Researcher: A phenylalanine on a loop marks this site on a putative restriction endonuclease domain-containing protein from Sorangium.

The target sequence is: MSDCARRATYQDVLDTPPNQVAEVLNGVLHATPRPSVSSRNVTSVLAGELYLPFRRGIKGPGRWALLVEPELHLGTDPDIVIPDIAAWRRDRMPQIPMRNAAIFLAPDWVCEVISPSTEALDRRDKMEIYARELVAHYWLIDPRLRLLEVYRIDGGRFARVGTWEGDVTVRAAPFDAVEIELGVLWQE

The starting minibinder, 89 residues long, is: LRELADAVLELLKGVPRIRRQLAYILAFILNVEKNAKDPEAKRLIREFEAELQRAYDNGAEPEEFVRIAHKFSKKFLRYGQRKDDEAKR

Backbone model:
Amino acid sequence: MSDCARRATYQDVLDTPPNQVAEVLNGVLHATPRPSVSSRNVTSVLAGELYLPFRRGIKGPGRWALLVEPELHLGTDPDIVIPDIAAWRRDRMPQIPMRNAAIFLAPDWVCEVISPSTEALDRRDKMEIYARELVAHYWLIDPRLRLLEVYRIDGGRFARVGTWEGDVTVRAAPFDAVEIELGVLWQE
Amino acid sequence: LRELADAVLELLKGVPRIRRQLAYILAFILNVEKNAKDPEAKRLIREFEAELQRAYDNGAEPEEFVRIAHKFSKKFLRYGQRKDDEAKR
């Protein structure tokens, strides 16, 4: 049933107090707490692990741009999402748009670090939006469970193609050219 | 295609948010054009150019240009994902 509330816009995001993360998902404004220290740690460590091999091509193939907490405007409405990390192949993003506040090109990879306040959005609304926009791979990381789930786009929907937990070493698509020691994500 | 893309972006100079959104998508598609080697990619480029040209010639609203570009960016994403899958076989 279509609700009677007006569709949320980018102005609603701009009007949200700065101590919250505001997103527009299918026309609905969601304001959630800023990430916890544990979530920020996972984001920082993972970005660091991927930067040399995939952004710089040092002991890895390069050819990726990676951004932490990029503001994405996806689709024609649009949806306004702020994933914890996103990445684009460089042949799709030859230049990072350094003067823009937002990016309008759907990423090739997105990672969300799950918290209790955001888990439903990451598993439903945001997963559906990323699938609609044909994001090739989606990672969900739950630091409480020390869990990594990897999804790949398949026929317009995400299929889970990997699940790992604990201190194991993995080669997870699309970054399977190198090994990642998951334990570093949880190390205090 | 570049010439048409430049003309559309000039047309939209008065609507900067839409122009920026479109410029991003066009940059992606133009990069696909430079690297396209097979008939399917070339056909998609021709279809995109034809739709964009028609919208330009008909004085379409700014949002229509973004809709067209977004539609084709997804077609090119699907194409690229299929090619990546085939290369792994």
């Amino acid at each position: 049933m279509s609700d009677c509330a007006r569709r949320a816009t980018y102005q609603d995001v701009l009007d949200t107090p700065p101590n919250q993360v505001a997103e527009v998902l299918n026309g609905v404004l969601h304001a959630t707490p800023r990430p916890s220290v544990s979530s920020r740690n996972v984001t920082s460590v993972l970005a660091g692990e991927l930067y040399l091999p995939f952004r710089r091509g040092i002991k890895g193939p390069g050819r990726w741009a990676l951004l932490v907490e990029p503001e994405l405007h996806l689709g024609t409405d649009p949806d306004i999402v702020i994933p914890d990390i996103a990445a684009w192949r460089r042949d799709r993003m030859p230049q990072i748009p350094m003067r823009n506040a937002a990016i309008f090109l759907a990423p090739d990879w997105v990672c969300e670090v799950i918290s209790p306040s955001t888990e439903a959005l990451d598993r439903r609304d945001k997963m559906e939006i990323y699938a609609r926009e044909l994001v090739a791979h989606y990672w969900l990381i739950d630091p409480r469970l020390r869990l990594l789930e990897v999804y790949r786009i398949d026929g317009g929907r995400f299929a889970r193609v990997g699940t790992w937990e604990g201190d194991v070493t993995v080669r997870a698509a699309p970054f399977d050219a190198v090994e990642i020691e998951l334990g570093v994500l949880w190390q205090e | 295609l570049r010439e048409l893309a430049d003309a559309v972006l000039e047309l939209l100079k008065g609507v900067p948010r839409i122009r920026r959104q479109l410029a991003y998508i066009l940059a992606f598609i133009l990069n696909v054009e430079k690297n396209a080697k097979d008939p399917e990619a070339k056909r998609l480029i021709r279809e995109f150019e034809a739709e964009l040209q028609r919208a330009y010639d008909n004085g379409a609203e700014p949002e229509e240009f973004v809709r067209i570009a977004h539609k084709f960016s997804k077609k090119f994403l699907r194409y690229g994902q299929r090619k990546d899958d085939e290369a792994k076989r």

Modeller: All structures and outcomes here are computed, so real binding may differ. Binder helix 2 lies against the target loop carrying that phenylalanine, F104, while helix 4 meets target G75, T76 and the stretch from R132 to L134. Each mutant is compared with the parent, the best design so far.

Researcher: Binder Y24, on helix 2, rests against target P97, N100, I103 and F104 and hydrogen-bonds to N100. Is Y24→L worth pursuing?

Modeller: Not for binding, which is predicted to be about unchanged. Leucine touches target M93, P97, I103 and L105. This new nonpolar contact may offset the hydrogen bonds lost to target N100 and, elsewhere, to H73 and G75.

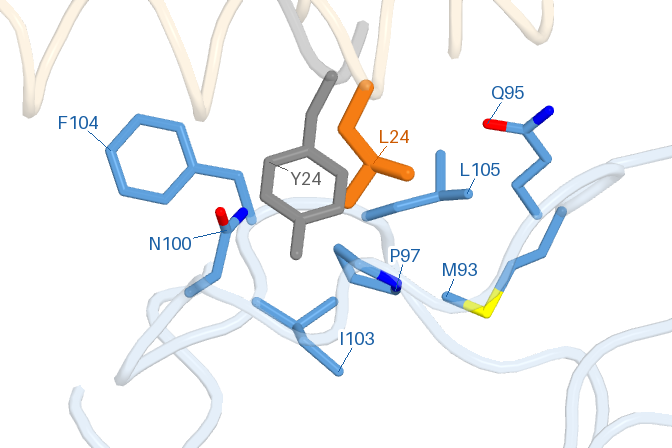
Y24→L, with the old side chain gray, the new one orange, and target residues including M93, P97, I103 and L105 blue. The close-ups each come from a single predicted structure, whose polar contacts are dashed; the description keeps to bonds found in a majority of the models.

Researcher: Rate Y24→V, at that same tyrosine, as positive, negative or null for affinity.

Modeller: Positive, by prediction, and it becomes the parent. Valine touches only target P97 and L105. The same hydrogen bonds go as with leucine, but binder H70 gains one to the target's G75 backbone. A shorter side chain may let the binder settle differently.

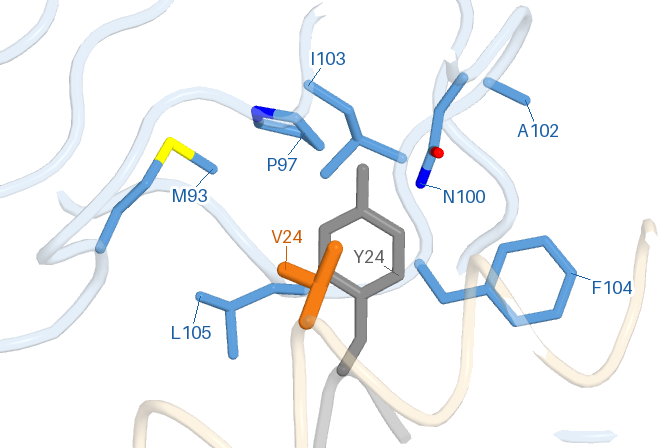
Y24→V beside target P97, I103, F104 and L105.

Researcher: Binder R67, on helix 4, leans on target T76. Does R67→S lose or gain affinity?

Modeller: It loses predicted affinity. Serine hardly reaches T76, so it is probably too short to cover this patch.

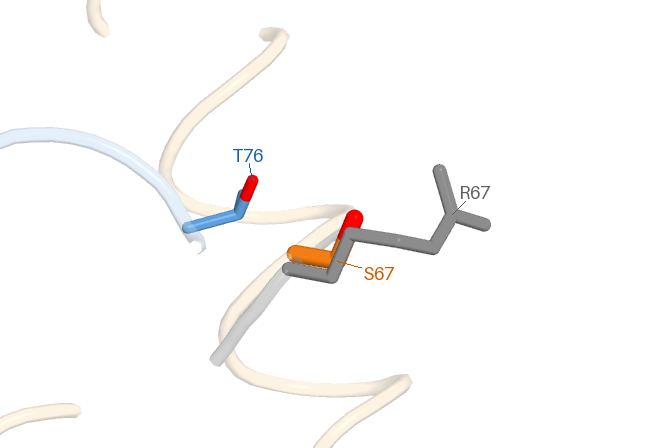
R67→S beside target T76.

Researcher: Binder N31, on helix 2, hydrogen-bonds to the target's D91 backbone and touches P94. Is N31→E a better binder than the parent?

Modeller: No, it is predicted to be far poorer. There is no reliable pose to read contacts from. Glutamate is longer, lacks asparagine's hydrogen-bond donor and would bring negative charge near D91, any of which could hurt.

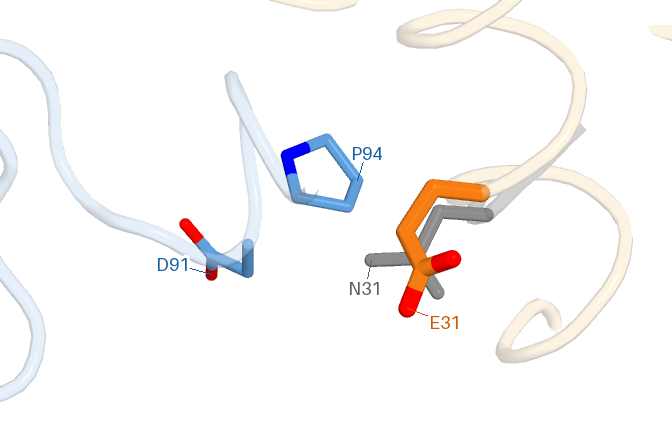
N31→E with target D91 and P94.

Researcher: Binder Q81, on helix 4, hydrogen-bonds to the target's L134 backbone. Give a verdict on Q81→L: tighter, looser or the same?

Modeller: About the same, as modelled. Leucine trades that bond for contact with target I153, and binder H70 loses its bond to G75. The nonpolar contact may compensate. The parent keeps glutamine.

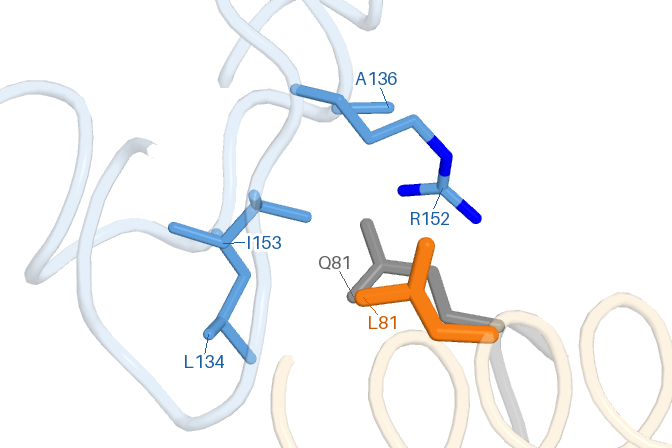
Q81→L among target L134, A136, R152 and I153.

Researcher: Binder Q21, on helix 2, lies against target F104 and hydrogen-bonds to the backbone of A102 and F104. Does Q21→Y hold on as well?

Modeller: No, it is expected to hold on less well. Tyrosine still touches F104 but makes neither bond. Binder V24 also loses target P97, and binder H70 its bond to G75. A ring probably fits here less well than a slender amide.

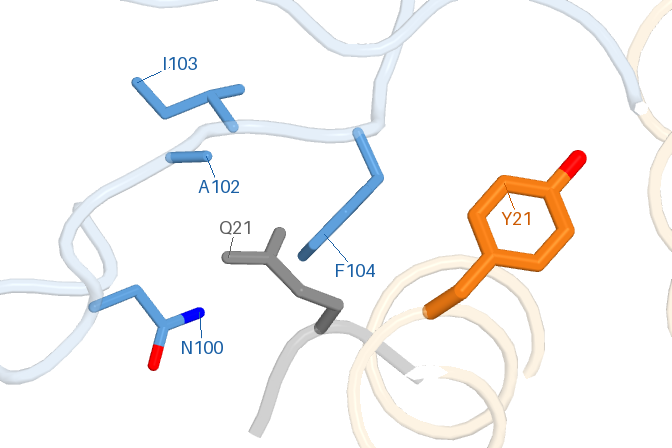
Q21→Y beside target A102, I103 and F104.

Researcher: Is Q21→I, replacing the same loop-bound glutamine, worth pursuing?

Modeller: No, predicted binding is far worse, and the binder cannot be placed with confidence. Isoleucine's side chain cannot hydrogen-bond, and its branching near the backbone may crowd the loop.

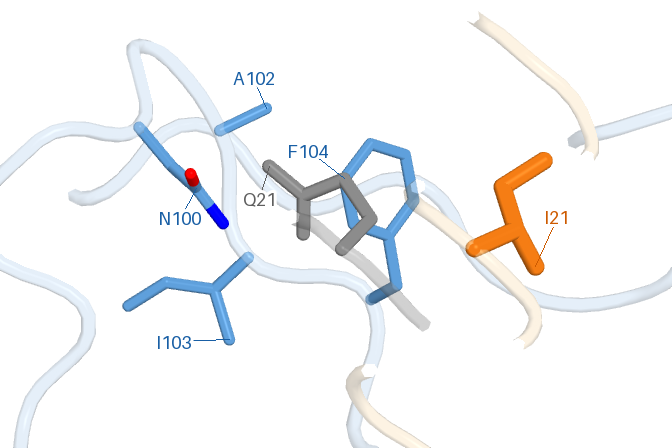
Q21→I with target N100, A102, I103 and F104.

Researcher: Binder L77, on helix 4, sits against target R92 and L134. Is L77→H positive, negative or null?

Modeller: Null for predicted affinity, so leucine stays. Histidine keeps both contacts and adds hydrogen bonds to target R92, D108 and the L134 backbone. These may only repay the cost of stripping water from a polar ring.

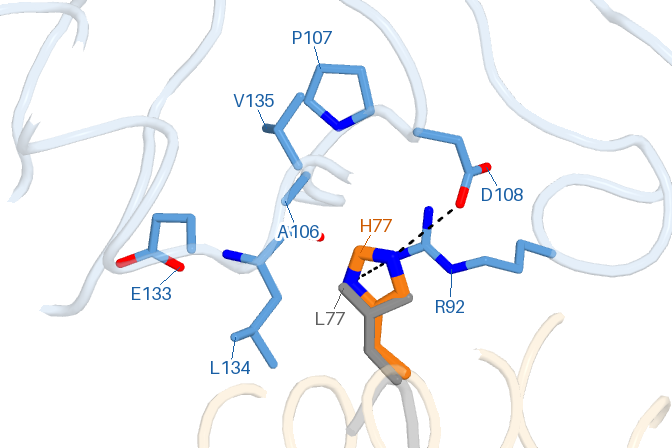
L77→H among target R92, D108 and L134.

Researcher: Binder I25, on helix 2, just grazes target F104. Does I25→Y lose or gain affinity?

Modeller: It gains predicted affinity and joins V24 in the parent. Tyrosine only brushes target G75 and F104, so its own contacts don't explain the gain. The interface may shift: binder R17 and Q21 bond to target H73 and G75 respectively, binder V24 swaps P97 for F104, and binder H70 loses its G75 bond.

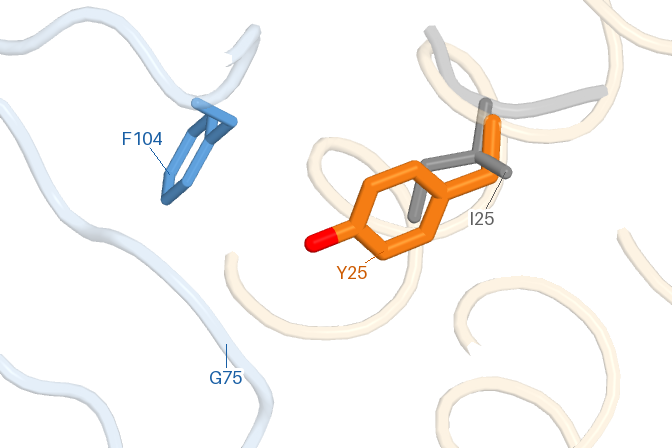
I25→Y near target G75 and F104, with the old binder laid onto the new pose.

Researcher: Binder V24 now touches target F104 and L105. Is V24→Q a better binder than the parent?

Modeller: Yes, far better in the prediction, and it is carried forward. Glutamine lies along target P97, I103 and F104 and hydrogen-bonds to the backbone of A102 and F104. Binder N31 gains contact with target P94, while binder Q21 loses its G75 bond. The likely advantage is an amide that satisfies backbone groups amid nonpolar side chains.

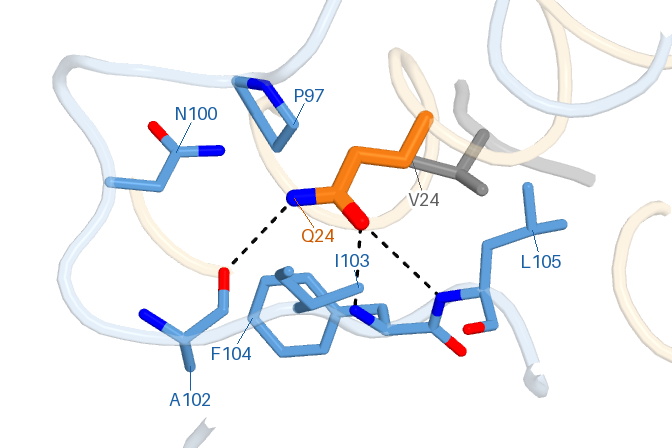
V24→Q beside target P97, A102, I103 and F104.

Researcher: Binder K88, on helix 4, is close to another positive charge, target R152. Is K88→M tighter, looser or the same?

Modeller: About the same, as computed. Methionine removes the like charge but makes no lasting target contact. Any repulsion is probably weak at this end of the binder, and lysine stays.

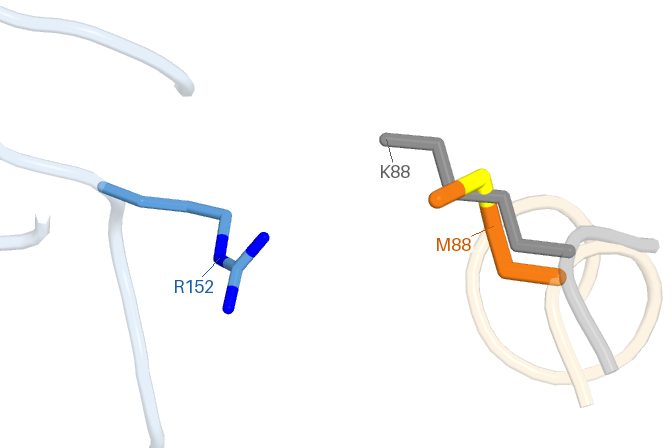
K88→M with target R152.

Researcher: Binder Q24 has those bonds to the target's A102 and F104 backbone. Does Q24→F hold on as well as the parent?

Modeller: No, its predicted hold is far weaker. Phenylalanine still touches target P97, I103 and F104, but both bonds vanish, which suggests that covering the loop is not enough. Binder N31 and R67 also lose their contacts with target P94 and T76.

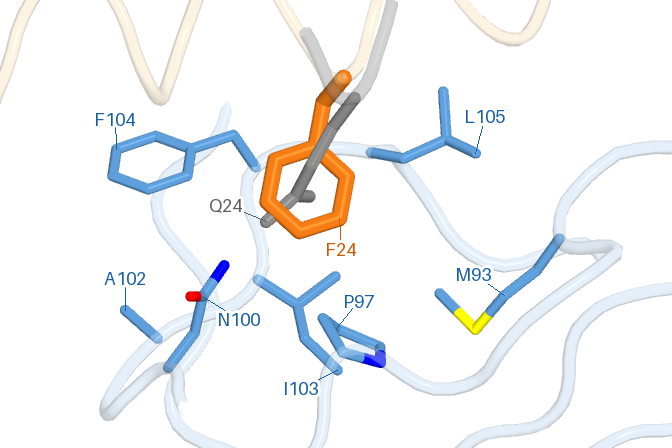
Q24→F beside target P97, A102, I103 and F104.

Researcher: Binder R20, on helix 2, rests on target N100. Rate R20→H for affinity.

Modeller: Null, by prediction. Histidine keeps the contact and adds a hydrogen bond to N100, perhaps worth little in competition with water. Arginine stays.

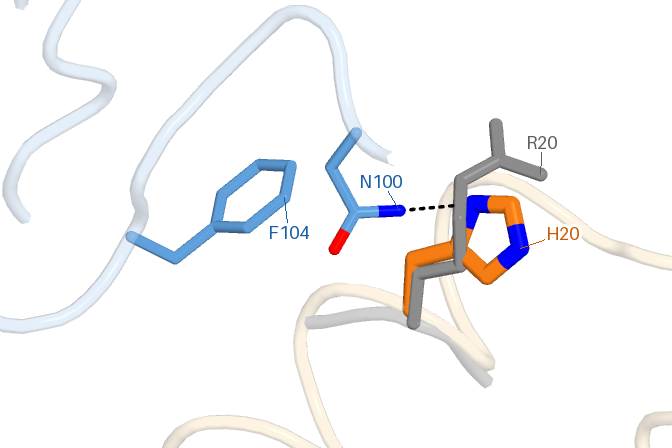
R20→H near target N100 and F104.

Researcher: Binder D85, on helix 4, forms a salt bridge with target R152. Does D85→E lose or gain affinity?

Modeller: Neither, as modelled. Glutamate keeps the charge but scarcely meets R152, so the close pairing seems dispensable. The parent is unchanged.

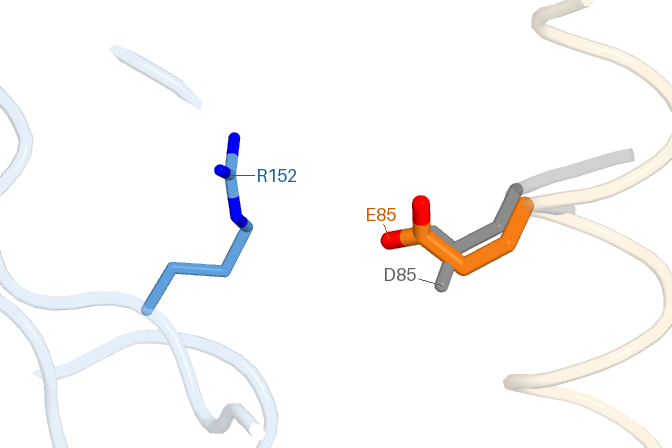
D85→E with target R152.

Researcher: Binder R17, on helix 2, hydrogen-bonds to target H73 and touches F104. Is R17→N the better binder?

Modeller: No, they are predicted to be on par, and arginine stays. Asparagine has no consistent target contact, and binder R67 slips off target T76. Those contacts apparently contribute little in this parent.

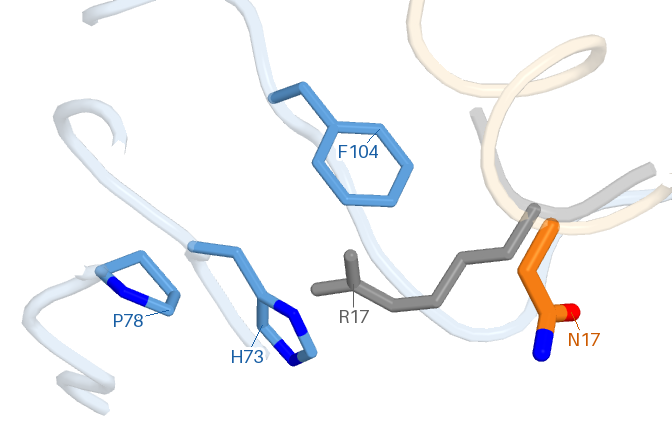
R17→N with target H73, P78 and F104.

Researcher: Binder L77 still lies against target R92 and L134. What is the verdict on L77→T?

Modeller: Tighter, in the prediction, and it becomes the parent. Threonine keeps the L134 contact and hydrogen-bonds to R92, though binder R67 leaves target T76. Histidine also bonds to R92 without a gain, so threonine's smaller size may matter, although the two have different parents.

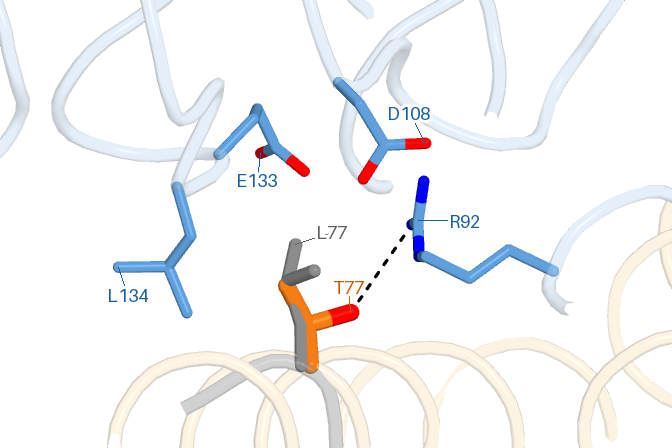
L77→T among target R92, D108, E133 and L134.

Researcher: Binder Q21 now simply rests against target F104. Does Q21→F hold on as well?

Modeller: No, it is expected to hold on less well. Phenylalanine keeps that contact, and binder Y25 even gains a bond to the F104 backbone, so the contacts don't explain the loss. As with tyrosine and isoleucine, a bulkier, less flexible shape may fit poorly.

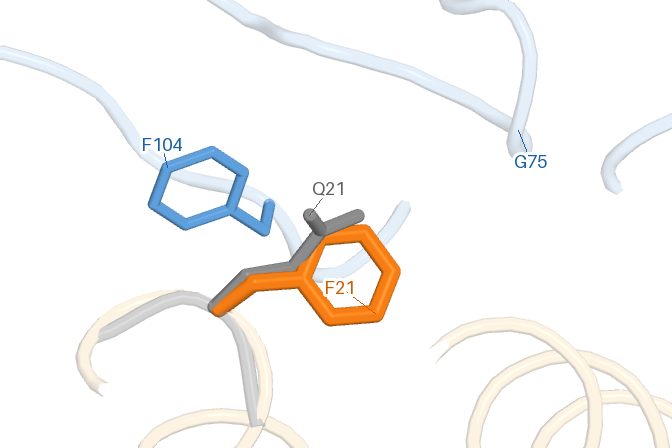
Q21→F near target G75 and F104.

Researcher: Binder Q24 touches target P97, I103 and F104, and now bonds to N100 as well as the A102 and F104 backbone. Is Q24→W worth pursuing?

Modeller: No, it is predicted to bind worse. Tryptophan spans target M93, I103, F104 and L105 without any of those bonds. Binder R20 gains contact with F104 and binder Q21 bonds to G75, but binder Y25 loses F104 and L105, and binder N31 loses P94. The large ring probably displaces its neighbours while leaving the loop backbone unsatisfied.

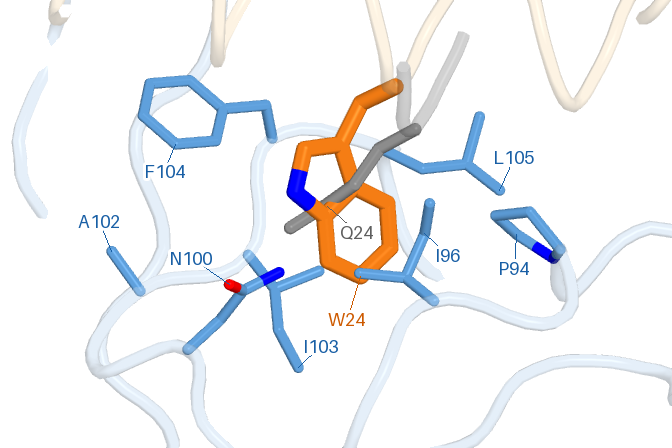
Q24→W beside target N100, A102, I103, F104 and L105.

Researcher: Which design ranks highest overall?

Modeller: Y24→Q/I25→Y/L77→T, which has a confidently modelled interface and is predicted to bind far better than the start.

Its sequence is: LRELADAVLELLKGVPRIRRQLAQYLAFILNVEKNAKDPEAKRLIREFEAELQRAYDNGAEPEEFVRIAHKFSKKFTRYGQRKDDEAKR

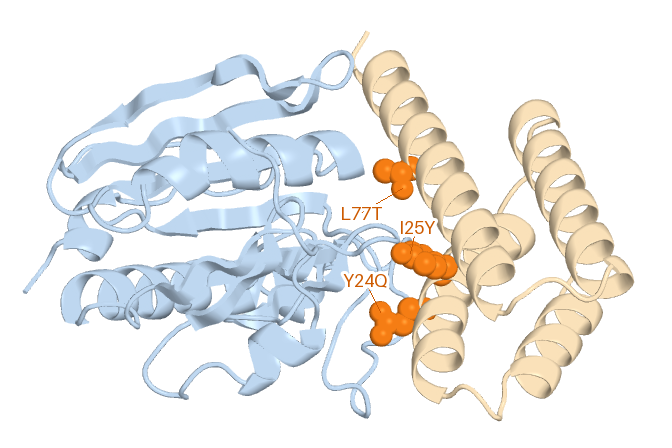
The whole final complex, with the target pale blue, the binder pale orange and the side chains that differ from the start as orange spheres.

Researcher: What does this target want from a binder?

Modeller: On binder helix 2, the predictions favor glutamine at 24 to bond with the target's A102 and F104 backbone, and tyrosine at 25, which ends up against target F104 and L105. They also favor keeping the amides of binder Q21, beside F104, and N31, at the target's D91 backbone. Binder F28 covers target R92 and L105, though no replacement tests it.

On helix 4, they favor small, polar threonine at 77, between target R92 and L134. Binder H70, K74 and R78 provide surrounding contacts and D84 pairs with target R89, all untested. Binder positions 17, 20, 81, 85 and 88 each tolerate the one replacement tried.

The predictions argue against aromatic rings at binder positions 21 and 24, isoleucine at 21 and glutamate at 31. Serine at 67 also fares worse, although the final design does without that position's T76 contact. Extra hydrogen bonds alone do not ensure better predicted binding; they seem to help when the side chain also fits the space.